The target was the protein with UniProt accession P78833, or possibly one domain of it. Its binding site combined the N-terminal segment with nearby loops, strands and helices.

Target sequence: MSFPASTHVYIAKIIGKKGEGDKILDLLSKVNEHVLKSEPFTKTYYFARDAKNPDYIFGLELYDSKEVLENSHKTSNPFLAFANYLTSTHAPLAEPLQLLNFKVVDGHLDKDNLGPDAKDYVLYTEYTGDSATLKQQLTVNPKADTSLIIHSLDDPSLYAVVTRYSKSGIEPGPAEISGATSVSQQVIYSGVGFLNRP

The starting binder was an antibody Fv: VH: QVQLQQWGAGLLKPSETLSLTCAVYGGSFSSYYWSWIRQPPGKGLEWIGEIYYSGSTNYNPSLKSRVTISVETSKNQFSLKLSSVTAADTAVYYCARERYEYGYLDYWGRGTLVTVSS VL: DIEMTQSPDSLAVSLGERATINCRSSQSVLYSSNNKNYLAWYQQNPGQPPKLLIYWASTRESGVPDRFSGSGSGTDFTLTISSLQAEDVAVYYCQQYYSYPYTFGQGTKVEIK

The two are predicted to dock like this:
């Protein structure tokens, strides 16, 4: 399955203070309900917890373009409630919100919809190195249910890979790329959102 | 209202480098891809490539080895360089705006004829 | 690359009559997830840069007269000028923006008969 060239990928890193993960996800669940009902041009809206820290929320969002994000998603009442909580005097975040912009290089999303009780893992790996080398050497895994290669709009040296197996036994570790450094994060689906619209 | 003004040398000898600049007025620079398109005299349109305000580029593979598009965000300008020109590079060159990341072109510069002598 | 082929290469139409231009893509430009065709039409009057007429195959750009309409889906598209005016003498191009590189049809020249 190919993606249009216009596809915009958003990686959200929402690092909550101790105990904040549940509230953040509760607010995101209301945003997700609005996305499903009213935002048909949002392909992916997926939230997961870091496997080691349940208050770190990882988001993967795919829009038909940044226009959808800017003109539709960010103006919704549930989103505004979520955004207002994050910036409130309660100060629920341990670190500033990180929103990373990417374009799809190659890949595919899950063939099956995730149920709310799915507990499978996603491996998110960031690579930093020579852009031409990374583009040439990073490859889609056709046996993975999700395998995305994405390239930063803001930092030409930054690529990322998102991988998921629904039939997991031992998941492969991140590929090693000569001359590049990498940082990996395992995340667990939170029950909030979707990889492919139901 | 968005306007694009373009300039650069119009007459080149073979092997020289084509260099054009486009300035953007009357609108935001920072949400759109900015493109170069060329049209040989009496012929059709060829997309050369695009640049995002942050510097990210995509090039037509047919030209990739010779093309560089760059951005000067503080001036709302972007530029085209095409190295090692030949007579086949003679064309009107246009700068244009893409609507966000959608690759259709809603505003165009007036064009610059670049002639490569034989 | 997605190749875009227009037909005819040129046509002559009497003032007030209908002009029809066809565009065919070598691959579908329909994205099933949003049900949109990533296809645009441009008008280029003599001595002028191209001007956007239609995007998403059938959506008129602001300021484009109602006599211009686009139709079709997947690989086959049509631009129709319902009542040709003198100012419509131009070359018309289709363009796909589904995948890199973006590509244009070869153009269709419309003249007054």
């Amino acid at each position: 399955m190919s993606f249009p060239a216009s596809t915009h990928v958003y990686i959200a890193k929402i690092i909550g203070k101790k105990g904040e993960g549940d509230k953040i996800l509760d607010l995101l669940s209301k945003v997700n309900e609005h996305v499903l009902k009213s935002e048909p041009f949002t392909k992916t809206y997926y939230f997961a917890r870091d496997a080691k820290n349940p208050d770190y929320i990882f988001g993967l969002e795919l829009y038909d373009s940044k226009e959808v994000l800017e003109n539709s998603h960010k103006t919704s009442n549930p989103f505004l409630a979520f955004a207002n909580y994050l910036t409130s005097t309660h100060a629920p975040l341990a670190e500033p919100l990180q929103l990373l912009n990417f374009k799809v290089v190659d890949g595919h999303l899950d063939k099956d919809n995730l149920g709310p009780d799915a507990k499978d893992y996603v491996l998110y790996t960031e690579y930093t190195g020579d852009s031409a080398t990374l583009k040439q050497q990073l490859t889609v895994n056709p046996k993975a249910d999700t395998s995305l290669i994405i390239h930063s709009l803001d930092d030409p040296s930054l690529y990322a890979v998102v991988t998921r197996y629904s039939k997991s036994g031992i998941e492969p570790g991140p590929a090693e790329i000569s001359g590049a450094t990498s940082v990996s994060q395992q995340v667990i689906y939170s029950g909030v959102g979707f990889l492919n619209r139901p | 209202q968005v306007q694009l003004q373009q300039w650069g040398a119009g007459l080149l000898k073979p092997s020289e480098t084509l260099s054009l600049t486009c300035a953007v007025y009357g609108g935001s620079f920072s949400s759109y891809y900015w493109s170069w398109i060329r049209q040989p005299p009496g012929k059709g349109l060829e997309w050369i490539g695009e640049i995002y305000y942050s510097g990210s580029t995509n090039y037509n593979p047919s030209l990739k080895s010779r093309v560089t598009i760059s951005v000067e965000t503080s001036k709302n300008q972007f530029s085209l360089k095409l190295s090692s020109v030949t007579a086949a590079d003679t064309a009107v060159y246009y700068c244009a705006r893409e609507r966000y990341e959608y690759g259709y072109l809603d505003y165009w510069g007036r064009g610059t004829l670049v002639t490569v002598s034989s | 690359d997605i190749e875009m082929t227009q037909s005819p290469d040129s046509l002559a139409v009497s003032l007030g009559e209908r002009a029809t231009i066809n565009c065919r893509s070598s691959q579908s430009v329909l994205y099933s997830s949003n049900n949109k065709n990533y296809l645009a039409w441009y008008q280029q009057n003599p001595g002028q840069p191209p001007k956007l007429l239609i995007y998403w195959a059938s959506t008129r750009e602001s300021g484009v007269p109602d006599r211009f309409s686009g139709s079709g889906s997947g690989t086959d598209f049509t631009l129709t000028i319902s009542s040709l005016q003198a100012e419509d003498v131009a070359v018309y191009y289709c363009q796909q923006y589904y995948s890199y590189p973006y590509t244009f049809g070869q153009g269709t020249k419309v003249e007054i008969k």

Binder residues carry a VH or VL label and are numbered sequentially along each chain; unlabelled residues belong to the target. At the start, VL lay against Ser2 to Ala5, Phe41 and Asp64, CDR-H3 against Ser6, His8 and Ser65 to Glu67, and CDR-H2 against Leu153. All structures and binding changes were computed, not measured in the lab. Each candidate was compared with its parent sequence, the best design up to that point.

The predicted outcome of VH Y102S with VL Y102V was a large loss of binding. VH Tyr102 in CDR-H3 had rested on Ser6, Ser65 and Glu67 and hydrogen-bonded to Ser65, while VL Tyr102 in CDR-L3 had touched Ala5. The candidate could not be placed reliably on the target. Losing aromatic surface was a plausible cause, though neither substitution was tested alone.

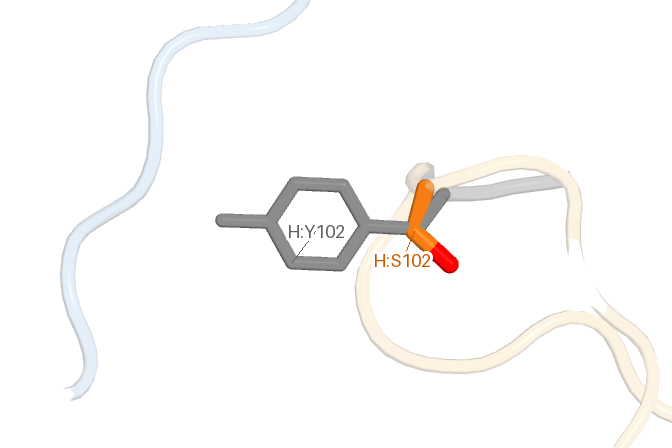
VH Y102S is shown with the old binder laid onto the new pose, the old side chain gray and the new one orange; target residues, blue in close-ups, were too distant to draw. Throughout, dashed lines are the polar contacts of just the one model drawn; the description keeps to bonds found in a majority of the models.

Introduced into CDR-H2, VH S54N was a major setback for modelled binding. VH Ser54 had hydrogen-bonded to the backbone of Leu153, and no dependable complex emerged with asparagine. The longer amide may not have fitted where the small hydroxyl reached the backbone.

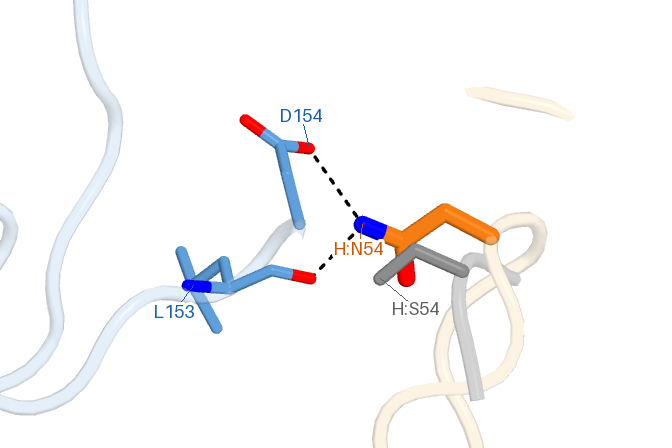
VH S54N is shown with Leu153 and Asp154.

In terms of predicted binding, VH E101D with VL Y100W was a long step backward from the parent sequence. VH Glu101 in CDR-H3 had contacted Ser6 and hydrogen-bonded to His8 and the Lys66 backbone, and VL Tyr100 in CDR-L3 had lain on Ala5. The new pose was too uncertain to interpret. The shorter acid, the bulkier ring or their combination could have been responsible.

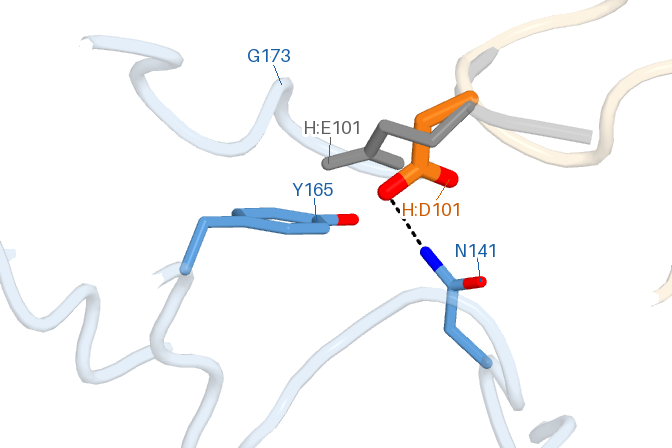
VH E101D is shown with Asn141, Tyr165 and Gly173, the old binder laid onto the new pose.

Against the parent sequence, still the starting Fv, the candidate with VH S56Y and VH E101D won on computed affinity. In CDR-H2, VH Ser56 had touched only Leu153, whereas tyrosine also reached Lys103 and His151. VH Asp101 gave up His8 but kept Ser6 and the Lys66 backbone bond, and added contact with Ser65. The ring's broader coverage may have driven the gain, although the pair left this unresolved. Aspartate was evidently tolerable here, which cast suspicion on VL Y100W in the previous candidate. Both VH substitutions were carried forward.

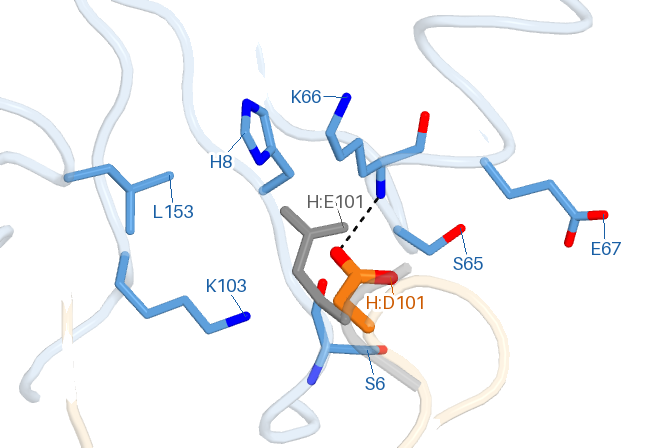
VH E101D is shown with Ser6, His8, Ser65, Lys66, Glu67, Lys103 and Leu153.

Predicted binding strength for VH D101R seemed far lower than for the parent sequence. VH Asp101 had fitted against Ser6, Ser65 and Lys66, and arginine left no trustworthy pose. A long, positive side chain probably suited neither the space nor the nearby lysines.

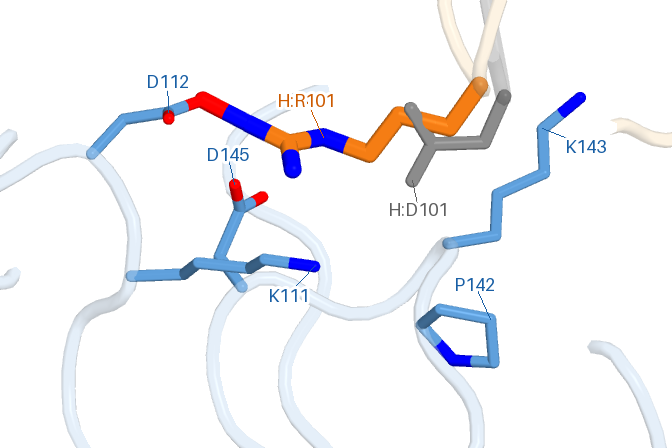
VH D101R is shown with Lys111, Asp112, Pro142, Lys143 and Asp145, the old binder laid onto the new pose.

Together, VH Y56S, N58D and K64Q probably decreased the binder's modelled affinity. VH Ser56 kept Leu153 but lost Lys103 and His151. VH position 58 in CDR-H2 had no lasting contact either way, and replacing framework VH Lys64 removed a like charge near Lys135. Elsewhere, VL Tyr98 gained contact with Phe3 and VL Tyr100 a hydrogen bond to Lys103, apparently too little to offset the missing ring. The parent sequence stayed.

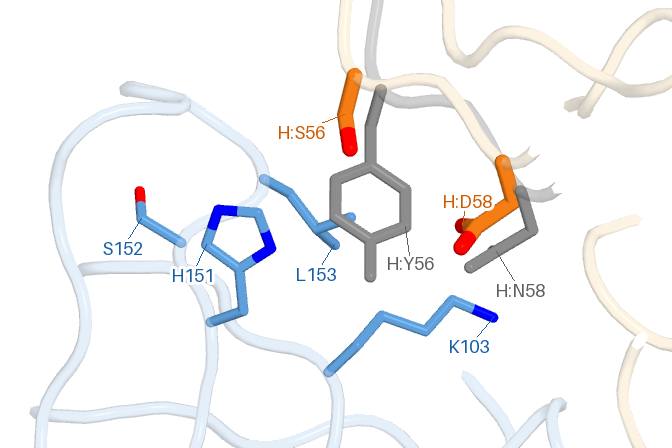
VH Y56S and N58D are shown with Lys103, His151, Ser152 and Leu153.

The computed outcome of VH N58D, K64E and E98G was no real change in binding. VH positions 58 and 98, the latter in CDR-H3, did not consistently touch the target before or after. The like charge near Lys135 again disappeared, and VL Ser33 met Lys43, without net benefit. The candidate was not kept, but it suggested that VH Y56S lay behind the preceding probable loss.

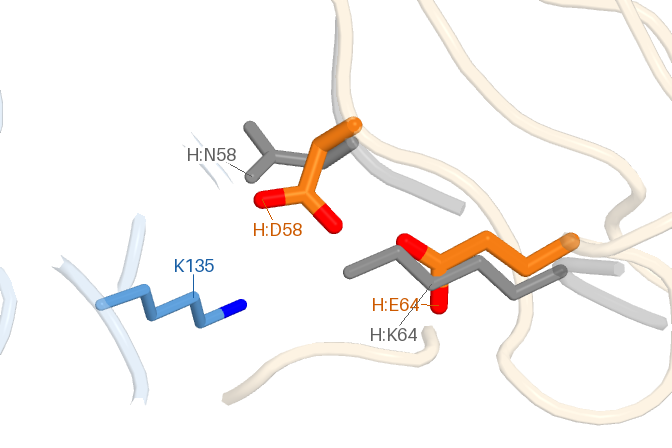
VH K64E and N58D are shown with Lys135.

Introduced together, VH E50Y and Y56S were a severe setback for predicted binding. The ring that had covered Lys103, His151 and Leu153 was gone, and no reliable complex formed. VH Glu50 had made no steady contact, so a bulky tyrosine there may have added to the damage indirectly, by disturbing CDR-H2.

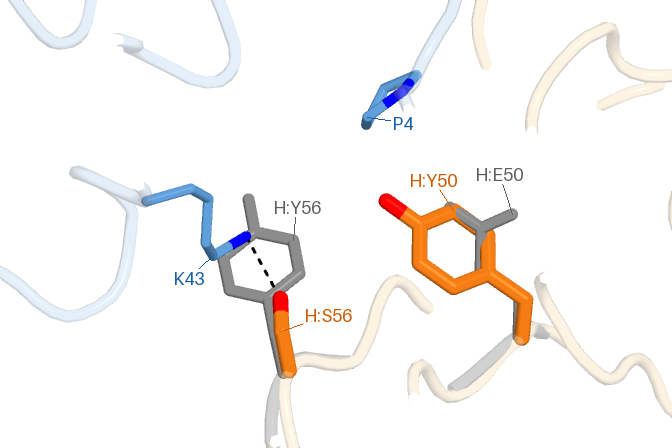
VH Y56S and E50Y are shown with Pro4 and Lys43, the old binder laid onto the new pose.

In terms of modelled binding, VH Y102W was an improvement over the parent sequence. Tyrosine had contacted Ser6, Ser65 and Glu67, hydrogen-bonding to the latter two. Tryptophan kept a bond to Glu67 and lay across Asp64, Ser65 and Val68. Its larger ring reached the nonpolar valine, which likely outweighed the lost bond to Ser65. The substitution was carried forward.

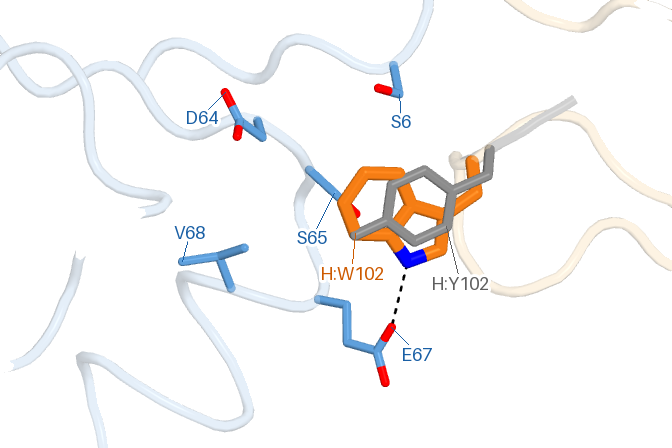
VH Y102W is shown with Ser6, Asp64, Ser65, Glu67 and Val68.

Against this parent sequence, the candidate with VH W102Y and VL Y102R lost heavily on predicted affinity. The restored VH tyrosine held Ser65 and Glu67 but gave up Asp64 and Val68, while VL Arg102 only grazed Ala5, on which tyrosine had rested. Beyond undoing the previous gain, the pair put a charge beside a small nonpolar residue, which may have deepened the loss.

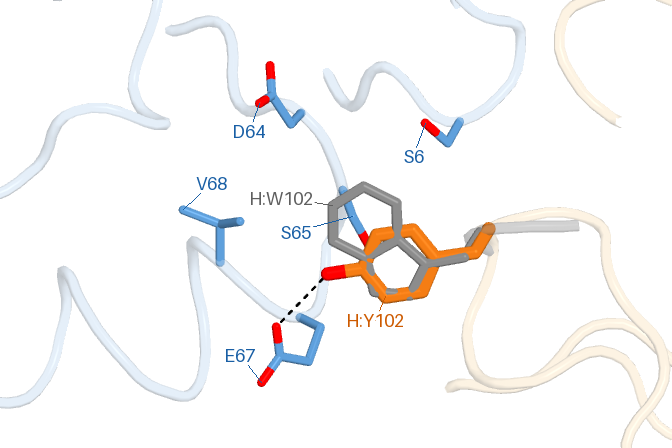
VH W102Y is shown with Ser6, Asp64, Ser65, Glu67 and Val68.

Computed binding strength for VH S54K with VL N34L seemed much lower than for the parent sequence. VH Lys54 traded the Leu153 backbone bond for a salt bridge to Asp154. In CDR-L1, VL Leu34 still touched Phe41 and Asp64 and added Pro40, but could not hydrogen-bond to Asp64 as asparagine had. New bonds also joined VH Tyr56 to His151 and VH Trp102 to Ser65, and VL Tyr31 met Lys43. The lost hydrogen bonds may have mattered more than all these additions.

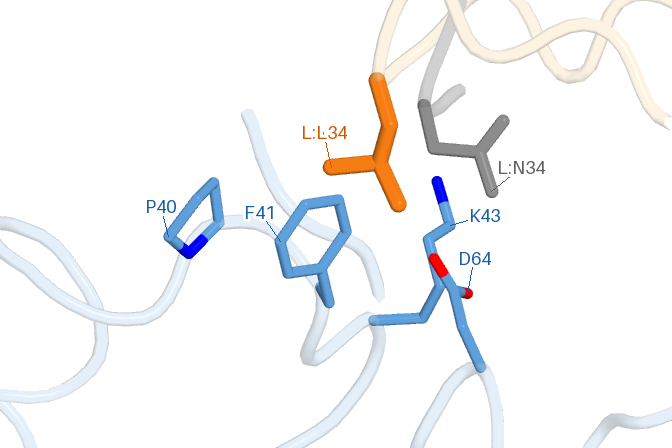
VL N34L is shown with Pro40, Phe41, Lys43 and Asp64.

Within the binder, VH S31D, N58Y and K64Q sharply decreased expected affinity. VH positions 31, in CDR-H1, and 64 had no persistent contact before or after. VH Tyr58 newly leaned on Lys103, while VH Tyr56 lost its packing against Lys103 and His151 and VH Ser54 lost its backbone bond. VH Tyr56 did gain a hydrogen bond to His151, and VL Tyr98 touched Phe3, but the added ring may have crowded CDR-H2 out of position.

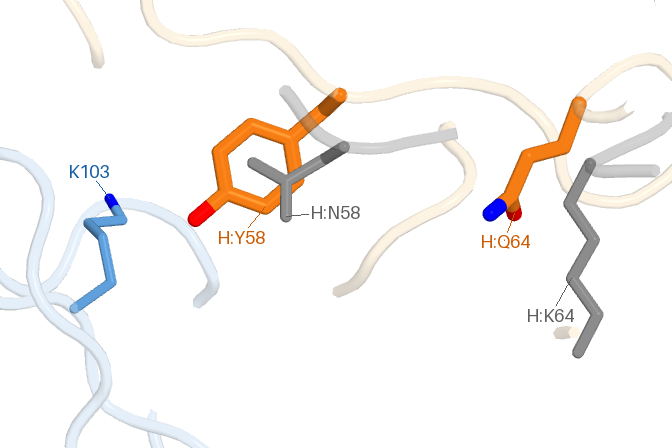
VH N58Y and K64Q are shown with Lys103.

The predicted outcome of VH S31D, Y33F, Y53D and N58D was a slight gain in binding. Unlike the serine it replaced, VH Asp31 here reached Lys66 and formed a salt bridge, though close to the like charge of Glu70. Also in CDR-H1, VH Phe33 lost the tyrosine's contact with Lys103 and merely brushed Leu153. VH positions 53 and 58 remained without steady contacts. The salt bridge was a plausible contributor, but no substitution was isolated. All four were carried forward.

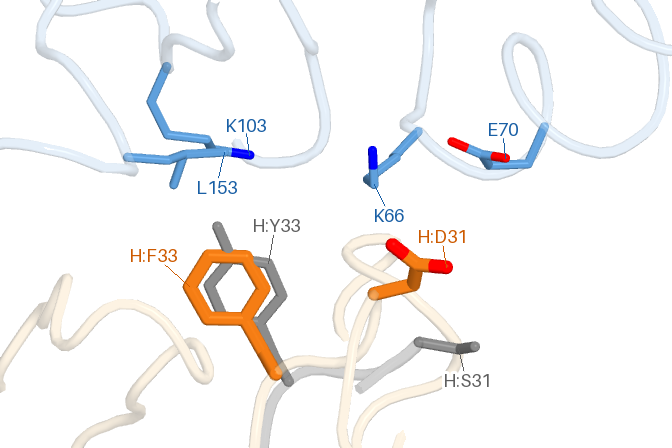
VH S31D and Y33F are shown with Lys66, Glu70, Lys103 and Leu153.

Introduced into CDR-H3, VH R99H was a setback for modelled binding. VH Arg99 had formed a salt bridge with Glu67, whereas the shorter, mostly neutral histidine made no lasting contact. The VH Asp31 bridge to Lys66 also broke, and VH Tyr52 left Lys66 and Leu153. VH Phe33 settled on Lys103 and Leu153, and VH Asp58 paired with Lys135, apparently without making up the difference.

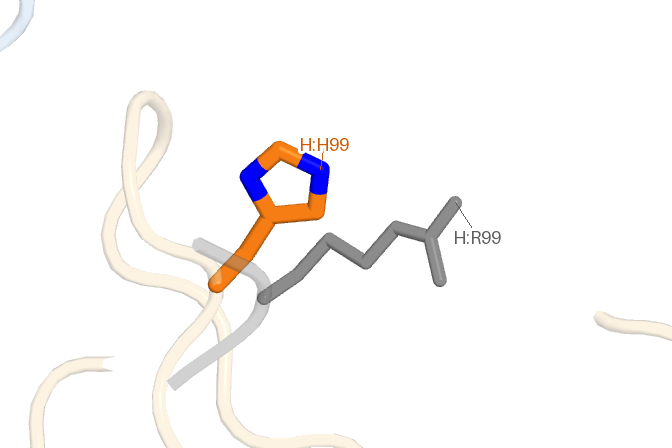
VH R99H is shown with the old binder laid onto the new pose and no target residue near enough to draw.

The best design carried VH S31D, Y33F, Y53D, S56Y, N58D, E101D and Y102W, with VL unchanged, and was predicted to bind far better than the start.

Final sequence: VH: QVQLQQWGAGLLKPSETLSLTCAVYGGSFSDYFWSWIRQPPGKGLEWIGEIYDSGYTDYNPSLKSRVTISVETSKNQFSLKLSSVTAADTAVYYCARERYDWGYLDYWGRGTLVTVSS VL: DIEMTQSPDSLAVSLGERATINCRSSQSVLYSSNNKNYLAWYQQNPGQPPKLLIYWASTRESGVPDRFSGSGSGTDFTLTISSLQAEDVAVYYCQQYYSYPYTFGQGTKVEIK

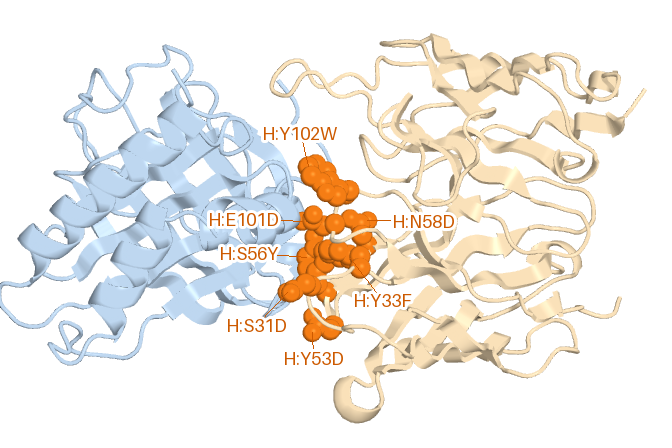
The final complex is shown with the target pale blue, the binder pale orange and the substituted side chains as orange spheres.

Overall, the predictions favored large aromatics at two positions: VH Tyr56 over Lys103, His151 and Leu153, and VH Trp102 over Asp64, Ser65, Glu67 and Val68. Only the tryptophan's gain was isolated. They also favored complementary charges, with VH Arg99 facing Glu67, VH Asp101 holding Lys103 and the Lys66 backbone, and, more tentatively, VH Asp31 facing Lys66. Small polar side chains appeared to suit the Leu153 backbone (VH Ser54) and possibly Asp64 (VL Asn34), while VL tyrosines 31, 38, 98, 100 and 102 covered the target's N-terminal segment.

The predictions argued against longer side chains at VH 54, arginine at VH 101 and histidine at VH 99. Tyrosine at VH 50 or 58 and replacements of VL Tyr100 or VL Tyr102 also looked risky, though they were seen only in combinations. Removing the like charge at VH 64 brought no evident benefit.